# Reading a minibinder interface, side chain by side chain

The target is a nuclear transport factor 2 family protein from Streptomyces.

Target sequence: ARLNGDDALANRALTDASATAAVSGDVSNALSKVFSYAPEDPGVTARDADELLAGRAREQYRQLFGQIQQRVVSQELTLTTHVVRAGVVRLDGDDATLLVLLDQVTERKGEDPASVGAQLSVTAEKQDGQWRITDLKSR

Starting binder sequence: MQDMFMPFKEFLKAIAEYEARKKGGTVKNFNPTIEPTEDGNTVIIKLEFILKVGDKEEPMTLKLQNQ

Backbone model:
């Protein structure tokens, strides 16, 4: 078994490109899915969120989801989230932290789209072979 | 709690901007917050901002949870 007393050797973000790409991909996919909504697809399911989020992020998302989705439909508002860059800062066993840059676009029918960037620190945990977001912090 | 709002902040601001445009105005100092309700089953999302109509400014609060 690998000794965990040396943090530099435990941080696979420095040494394991395949594992780093896996967590970056899973986190990017999760962010794109859970933070994009359209009026014609108001049924982004709580099941999808439960598979992509865990811990505190999942709990908070469940509490917010209904109010956000109601506004998507009533205001015919589309939110699209793209991950511009996801950098893995630390990858230690089944725990990871990332710095992520998002580009988010909102639009309504008959109006020009509006665009803004957002920066997040993301905490993720690997569960059942899949990385799930457990916490988000604004930068 | 505020950190979980970050991916929704642009979306919440767009909601506030929509309501401000109905009043002929724009949004300044947008500050969304989230608080649990006393029954613990839901949350209150408060969209606090300054509504600016021409040269006039007034504080506004929009509650999304309040049915």
């Amino acid at each position: 078994a690998r000794l965990n007393g040396d943090d530099a050797l435990a941080n696979r973000a420095l040494t394991d490109a395949s594992a780093t790409a896996a967590v970056s991909g899973d986190v990017s996919n999760a962010l794109s899915k859970v933070f994009s909504y359209a009026p014609e697809d108001p049924g982004v399911t709580a099941r999808d969120a439960d598979e992509l989020l865990a811990g505190r992020a999942r709990e908070q998302y469940r509490q917010l989801f209904g109010q956000i989705q109601q506004r998507v439909v009533s205001q015919e508002l589309t939110l699209t989230t793209h991950v511009v860059r996801a950098g893995v800062v630390r990858l230690d066993g089944d725990d990871a932290t990332l710095l992520v840059l998002l580009d988010q676009v909102t639009e309504r029918k008959g109006e020009d789209p509006a665009s803004v960037g957002a920066q997040l620190s993301v905490t993720a945990e690997k569960q059942d072979g899949q990385w799930r977001i457990t916490d988000l912090k604004s930068r | 709690m505020q950190d979980m709002f970050m991916p929704f902040k642009e979306f919440l601001k767009a909601i506030a901007e929509y309501e401000a445009r109905k009043k002929g105005g724009t949004v300044k100092n947008f500050n969304p917050t989230i608080e649990p309700t006393e029954d613990g089953n839901t949350v209150i999302i408060k969209l606090e901002f300054i509504l600016k109509v021409g040269d006039k400014e007034e504080p506004m609060t929009l509650k999304l949870q309040n049915q």

Every structure and binding effect here comes from computation rather than measurement.

## The first helix and the neighbouring sheet

Q: Does Arg21→Trp/Leu64→Asp in the binder disrupt its association with the target?

A: Yes, predicted association is weaker than for the starting design, our initial reference. There, binder Arg21 on the first helix forms a salt bridge with target Glu111 while lying near the like-charged Arg108. Binder Leu64, on the fourth strand, grazes target Gln67 and Arg71. The variant has no reliable pose, and this trial cannot separate the two substitutions.

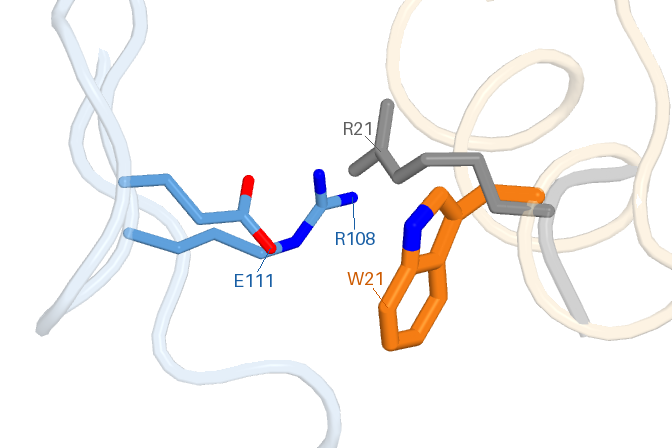
Arg21→Trp is overlaid on the reference pose near target Arg108 and Glu111, with the old side chain gray, the new one orange and target residues blue. Only one of the repeated predictions is pictured each time, with dashes for its possible hydrogen bonds; some don't hold up in repeat predictions, and the text doesn't count them.

Q: What does Asp3→Asn/Ile15→Lys do to the strength of the complex?

A: It weakens the modelled complex. In the reference helix, Asp3 rests against target Lys137, and Ile15 against target Arg71 and Gln75. Removing a negative charge near lysine or adding a positive one near arginine could each be costly, though the variant's placement is uncertain.

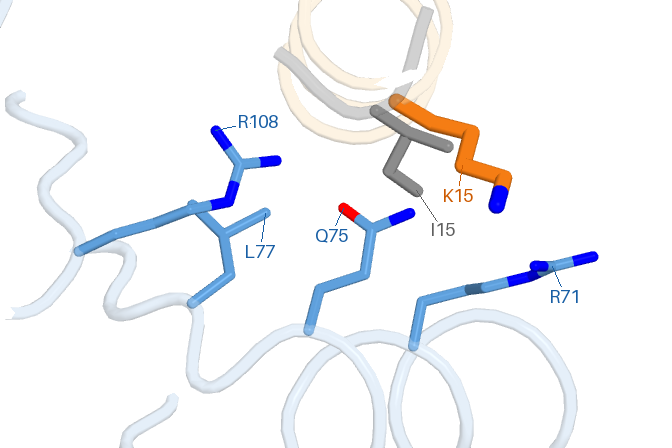
Ile15→Lys is overlaid on the reference pose beside target Arg71, Gln75, Leu77 and Arg108.

Q: Can you say whether binder Leu64→Phe raises binding?

A: It doesn't; predicted binding is about flat, and the reference stands. The leucine only skims target Gln67 and Arg71, so a larger hydrophobic group may have little to gain. The new ring's contacts cannot be assigned reliably.

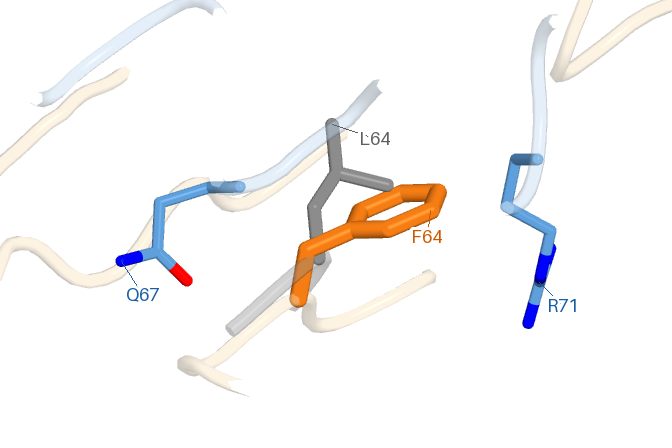
Binder Leu64→Phe is shown with target Gln67 and Arg71.

Q: Does Arg21→His disrupt association?

A: No, predicted association is essentially unaffected, and arginine stays. Histidine makes no lasting target contact, giving up both the attraction to target Glu111 and the repulsion from Arg108. Those changes may roughly cancel.

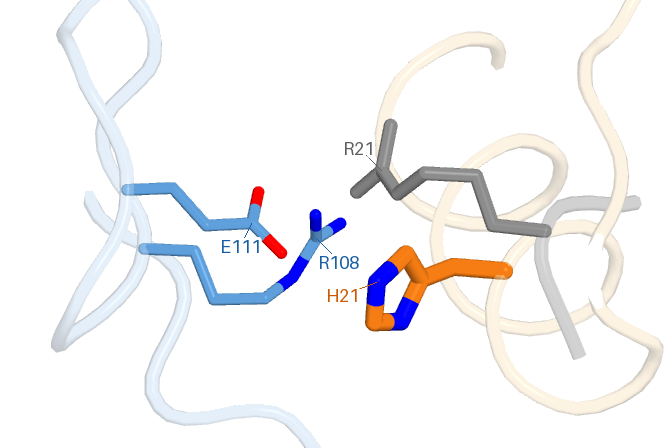
Arg21→His appears beside target Arg108 and Glu111.

Q: What does Phe11→Lys do to the strength of the complex?

A: It is predicted to weaken it. Binder Phe11, midway along the helix, lies against target Ile68, Val72, Leu77 and Leu79. The variant cannot be placed with confidence, but burying a charge among these nonpolar side chains would probably be expensive.

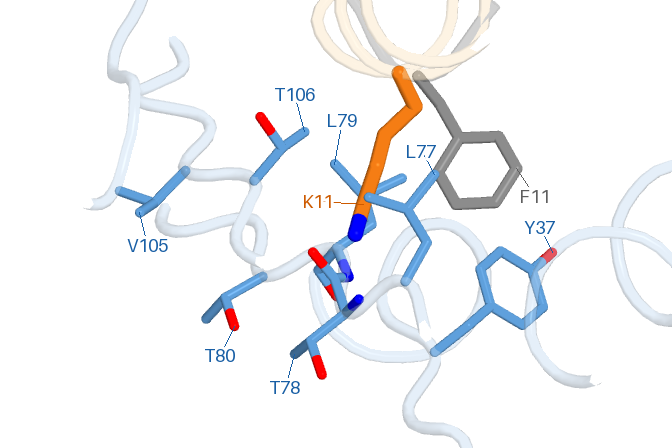
Phe11→Lys is overlaid on the reference pose near target Tyr37, Leu77, Leu79 and Thr106.

Q: Does binder Leu64→Gly raise binding?

A: It doesn't; it lowers computed binding and leaves the pose uncertain. The leucine's glancing contacts with target Gln67 and Arg71 hardly explain this. Since phenylalanine is tolerated, a bulky side chain may support the binder's own sheet, which flexible glycine would do poorly.

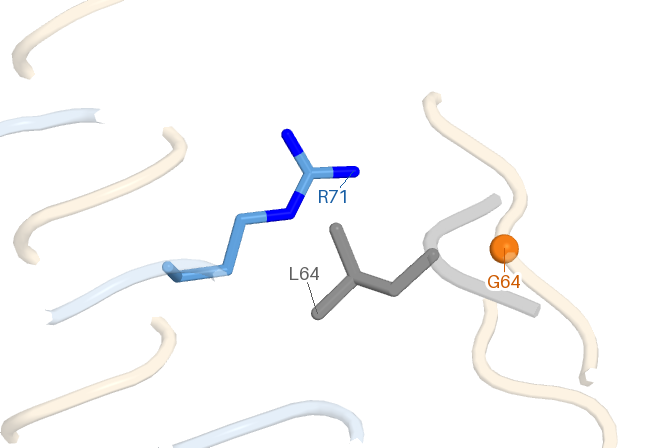
Binder Leu64→Gly is overlaid on the reference pose beside target Arg71.

## Along the helix face

Q: Does Glu10→Pro disrupt the binder's association with the target?

A: No, predicted association is promoted, and this variant becomes the reference. Binder Glu10 touches only target Val116, whereas proline also reaches Leu79 and Gln104. Next door, binder Phe11 gains target Thr78. Proline often strains a helix, but here its compact, uncharged ring seems to suit a largely nonpolar patch better than a carboxylate does.

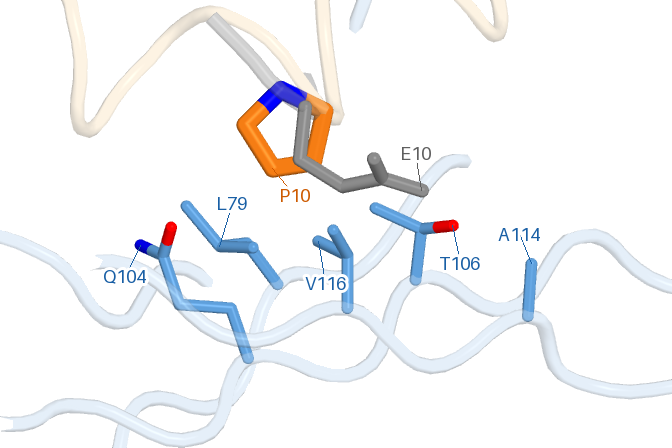
Glu10→Pro is shown among target Leu79, Gln104, Thr106 and Val116.

Q: What does Phe11→Leu/Tyr18→Asp do to the strength of the complex?

A: Nothing notable in the prediction, so the reference is unchanged. Binder Leu11 keeps target Val72, Leu77 and Leu79 but loses Tyr37, Ile68 and Thr78. Farther along the helix, Asp18 retains tyrosine's contacts with target Gln75 and Arg108 and adds a hydrogen bond to Gln75. Binder Met4 also gains target Leu64. The substitutions could be individually neutral or could offset each other.

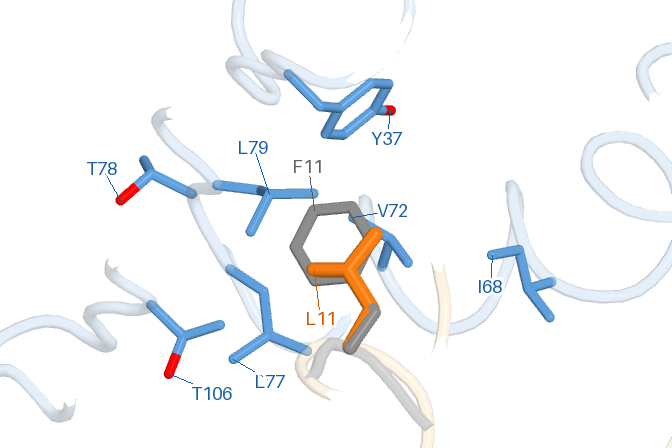
Phe11→Leu is shown among target Tyr37, Ile68, Val72, Leu77 and Leu79.

Q: Can you say whether Phe5→Leu raises binding?

A: It does in the prediction, and the variant becomes the reference. Both side chains, early in the helix, lean on target Leu64. The difference lies nearby: binder Met1 gains target Gln60, Gln63 and Leu64, while binder Phe8 loses target Leu64. The smaller residue may let the binder's N-terminus settle against the target helix.

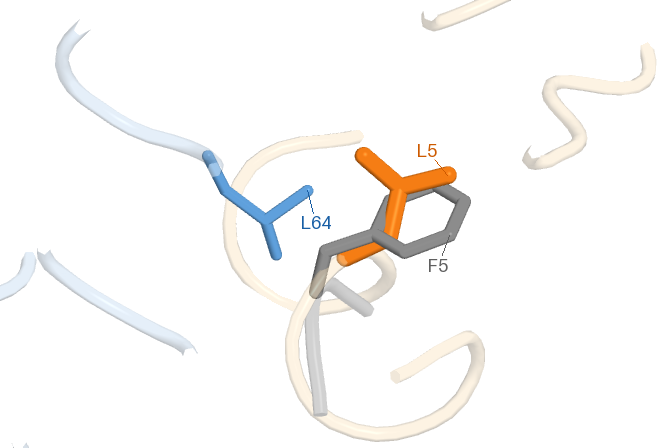
Phe5→Leu appears next to target Leu64.

Q: Does Pro7→Ala/Phe11→Leu disrupt association?

A: No, modelled association improves, and both substitutions enter the reference. Binder Ala7 keeps the contact with target Phe35 and the backbone hydrogen bond to Gln104, but loses Leu120. Binder Leu11 trades target Tyr37 and Thr78 for Ile68, retaining Val72, Leu77 and Leu79. Elsewhere, binder Glu19 gains a hydrogen bond to target Gln75, while binder Asp3 and Asn66 lose target Leu136 and Gly66, respectively.

Alanine may steady the helix, and leucine may fit its aliphatic neighbours well. Neither is tested alone, so the credit belongs to the pair.

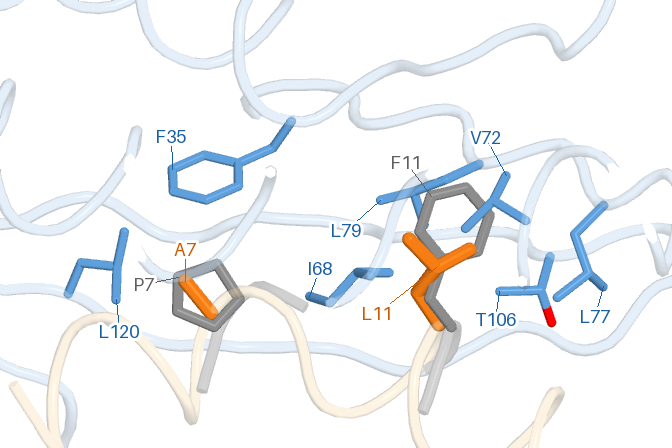
Pro7→Ala/Phe11→Leu is shown with target Phe35, Ile68, Val72, Leu77, Leu79 and Leu120.

## The interface rim and the pocket around target Phe35

Q: What does Asn41→Lys do to the strength of the complex?

A: Nothing notable is predicted, and asparagine stays. This binder loop position has a backbone hydrogen bond to target Gln63, while lysine finds no stable partner. Such a peripheral bond may be worth little because water can replace it.

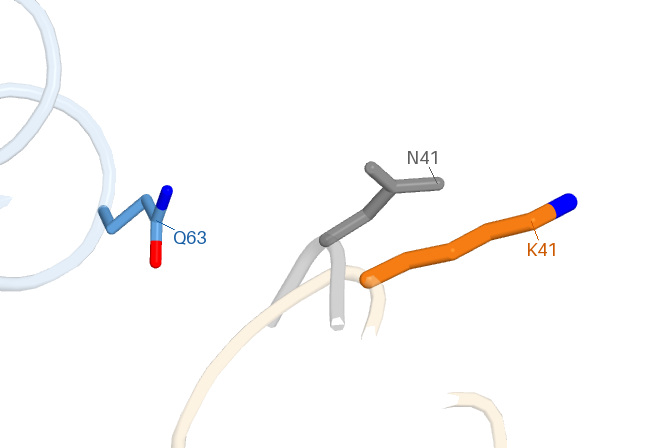
Asn41→Lys appears near target Gln63.

Q: Does Met4→Phe/Ile15→Thr raise binding?

A: It doesn't; predicted binding falls sharply. Binder Met4 nestles among target Phe35, Ala57, Gln60, Tyr61, Leu64 and Leu136, and phenylalanine keeps all but Leu64. Binder Thr15 still meets target Arg71 and Gln75, adding a hydrogen bond to the latter.

The changes spread. Binder Phe8 exchanges target Phe65 for Tyr37, binder Leu11 loses target Leu77, and binder Glu19 loses its salt bridge to target Arg71. Binder Gln67 gains a backbone hydrogen bond to target Gln70. Together the substitutions may seat the helix less well, at a cost the new hydrogen bonds cannot repay.

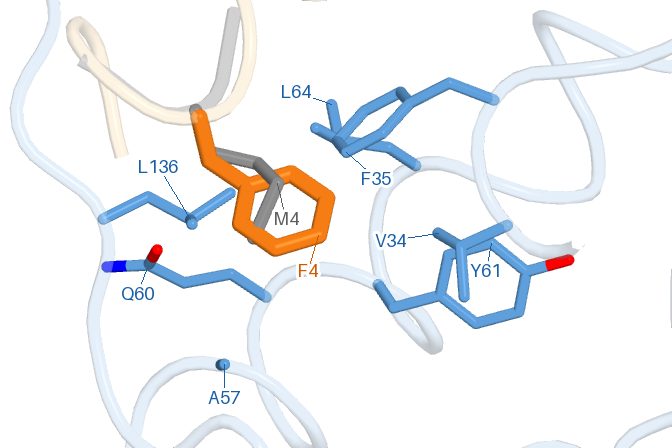
Met4→Phe is shown among target Phe35, Ala57, Gln60, Tyr61, Leu64 and Leu136.

Q: Does Phe8→Asp/Pro10→Gln disrupt association?

A: Yes, predicted association is severely disrupted, and no dependable pose emerges. In the reference, binder Phe8 sits against target Phe35, Tyr61, Leu64, Phe65 and Ile68, and binder Pro10 against target Gln104 and Val116. A carboxylate in that hydrophobic cluster is a likely penalty, although losing proline may contribute too.

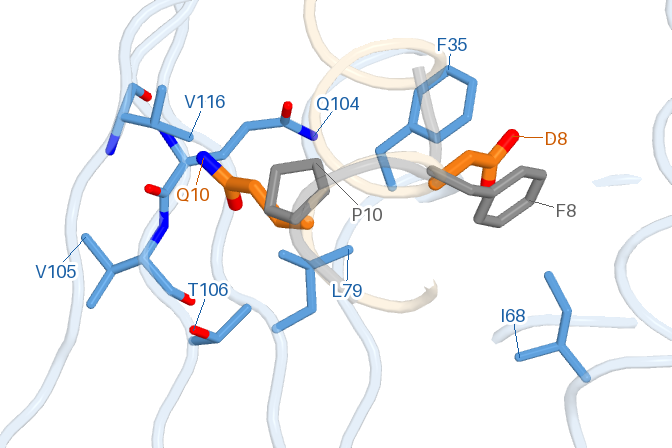
Phe8→Asp/Pro10→Gln is overlaid on the reference pose near target Phe35, Ile68, Gln104 and Val116.

Q: What does Lys63→Asp do to the strength of the complex?

A: Its computed strength hardly moves, so lysine stays. Either residue on the binder's fourth strand only brushes target Arg71, perhaps too lightly for charge reversal to matter. New contacts from binder Asp3, Ile45 and Gln67 to target Leu136, Gln67 and Arg71, respectively, bring no evident benefit.

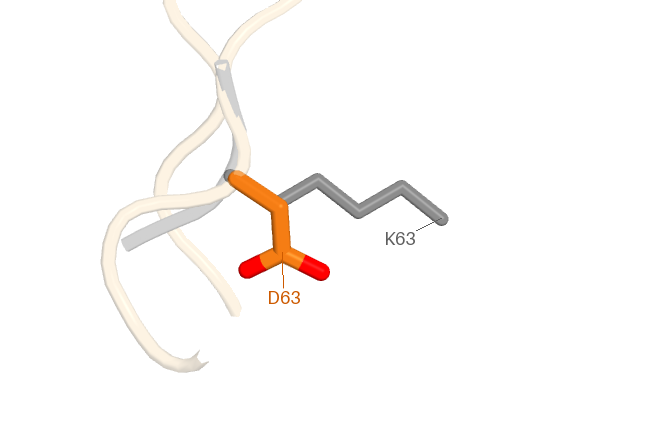
Binder Lys63→Asp is shown with no target residue near enough to draw.

Q: Can you say whether Met4→Tyr/Tyr18→Ser raises binding?

A: It doesn't; it lowers expected binding. Binder Tyr4 hydrogen-bonds to target Asp135 and the backbone of Leu136, but abandons Phe35, Tyr61 and Leu64. Binder Ser18 scarcely reaches target Gln75 and Arg108, where tyrosine rests in the reference. Binder Met1 gains a backbone hydrogen bond to target Gln60, while binder Glu19 loses its bond to target Gln75. Reduced packing at either substituted position could explain the decline.

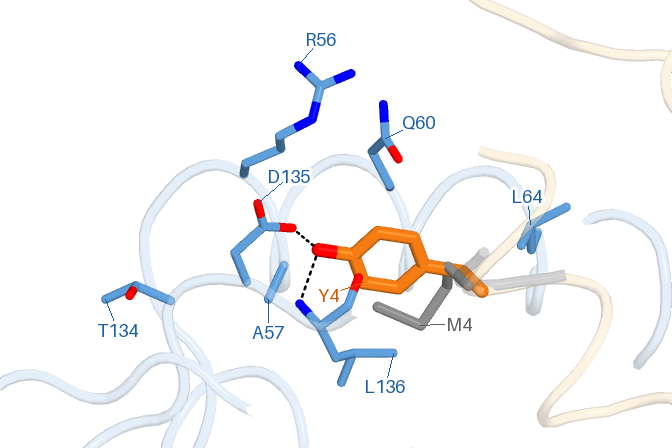
Met4→Tyr appears with target Ala57, Gln60, Leu64, Asp135 and Leu136.

Q: Does Asp3→Glu/Met4→Phe disrupt association?

A: Yes, modelled association weakens. Binder Glu3 adds a salt bridge to target Lys137 and retains backbone hydrogen bonding with Ser138, while binder Phe4 touches the same residues as methionine. These contacts do not readily explain the loss. Every variant with an aromatic residue at position 4 fares worse, suggesting that the pocket prefers a flexible chain, but each carries a second substitution.

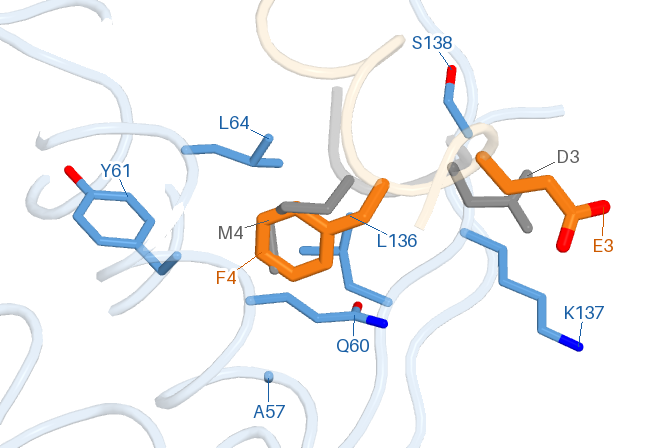
Asp3→Glu/Met4→Phe is shown with target Tyr61, Leu136, Lys137 and Ser138.

Q: What does Leu5→Phe do to the strength of the complex?

A: It weakens the predicted complex, so leucine stays. Either residue touches target Leu64. With phenylalanine, binder Ile34 gains that same target residue while binder Ile45 loses it, and binder Thr42 hydrogen-bonds to target Gln67. The ring may shift how the sheet meets the target, and the result agrees with the earlier trial in the opposite direction.

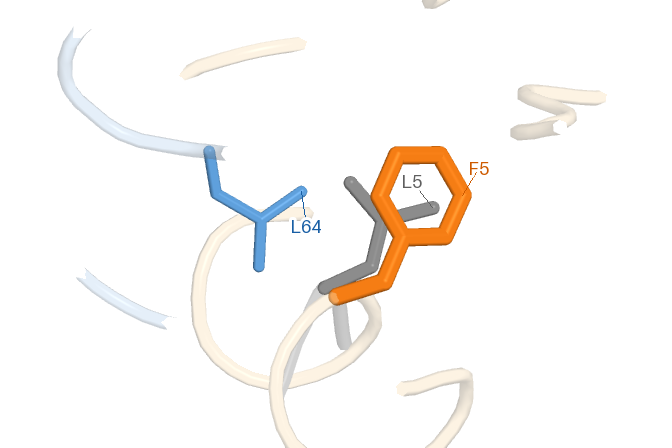
Leu5→Phe appears beside target Leu64.

## The whole interface

The best design carries Phe5→Leu/Pro7→Ala/Glu10→Pro/Phe11→Leu. It has a confidently modelled interface and is predicted to bind far better than the start.

Final binder sequence: MQDMLMAFKPLLKAIAEYEARKKGGTVKNFNPTIEPTEDGNTVIIKLEFILKVGDKEEPMTLKLQNQ

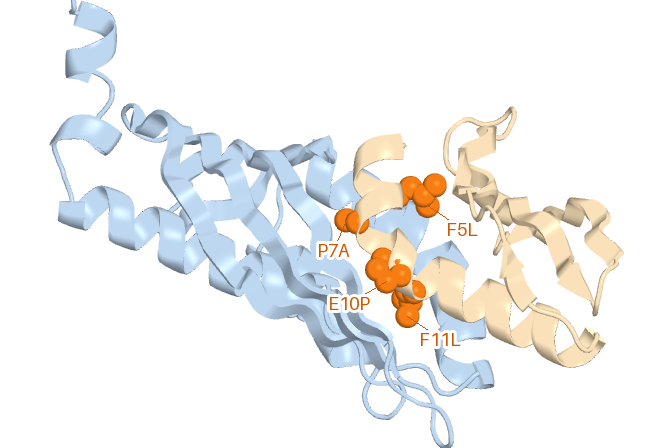
The final complex shows the target in pale blue and the binder in pale orange, with side chains that differ from the start as orange spheres.

The predictions favor a binder helix with a closely fitting hydrophobic face. Flexible Met4 and aromatic Phe8 occupy the region around target Phe35 and Tyr61, while binder Leu11 covers target Ile68, Val72, Leu77 and Leu79. Single substitutions support leucine over phenylalanine at binder position 5 and proline over glutamate at 10; Ala7 and Leu11 are supported as a pair.

Around this core, the favored binder keeps Ile15 and Tyr18 against target Gln75, Asp3 beside target Lys137 and Ser138, and Glu19 paired with target Arg71. Binder positions 21, 41 and 63 tolerate the changes tried, whereas binder position 64 appears to need hydrophobic bulk.

The predictions argue against lysine at binder position 11 and glycine at 64. With less certainty, because the substitutions come in pairs, they also disfavor charge at 8, aromatic rings at 4 and polar residues at 15, particularly where an added hydrogen bond comes at the expense of packing.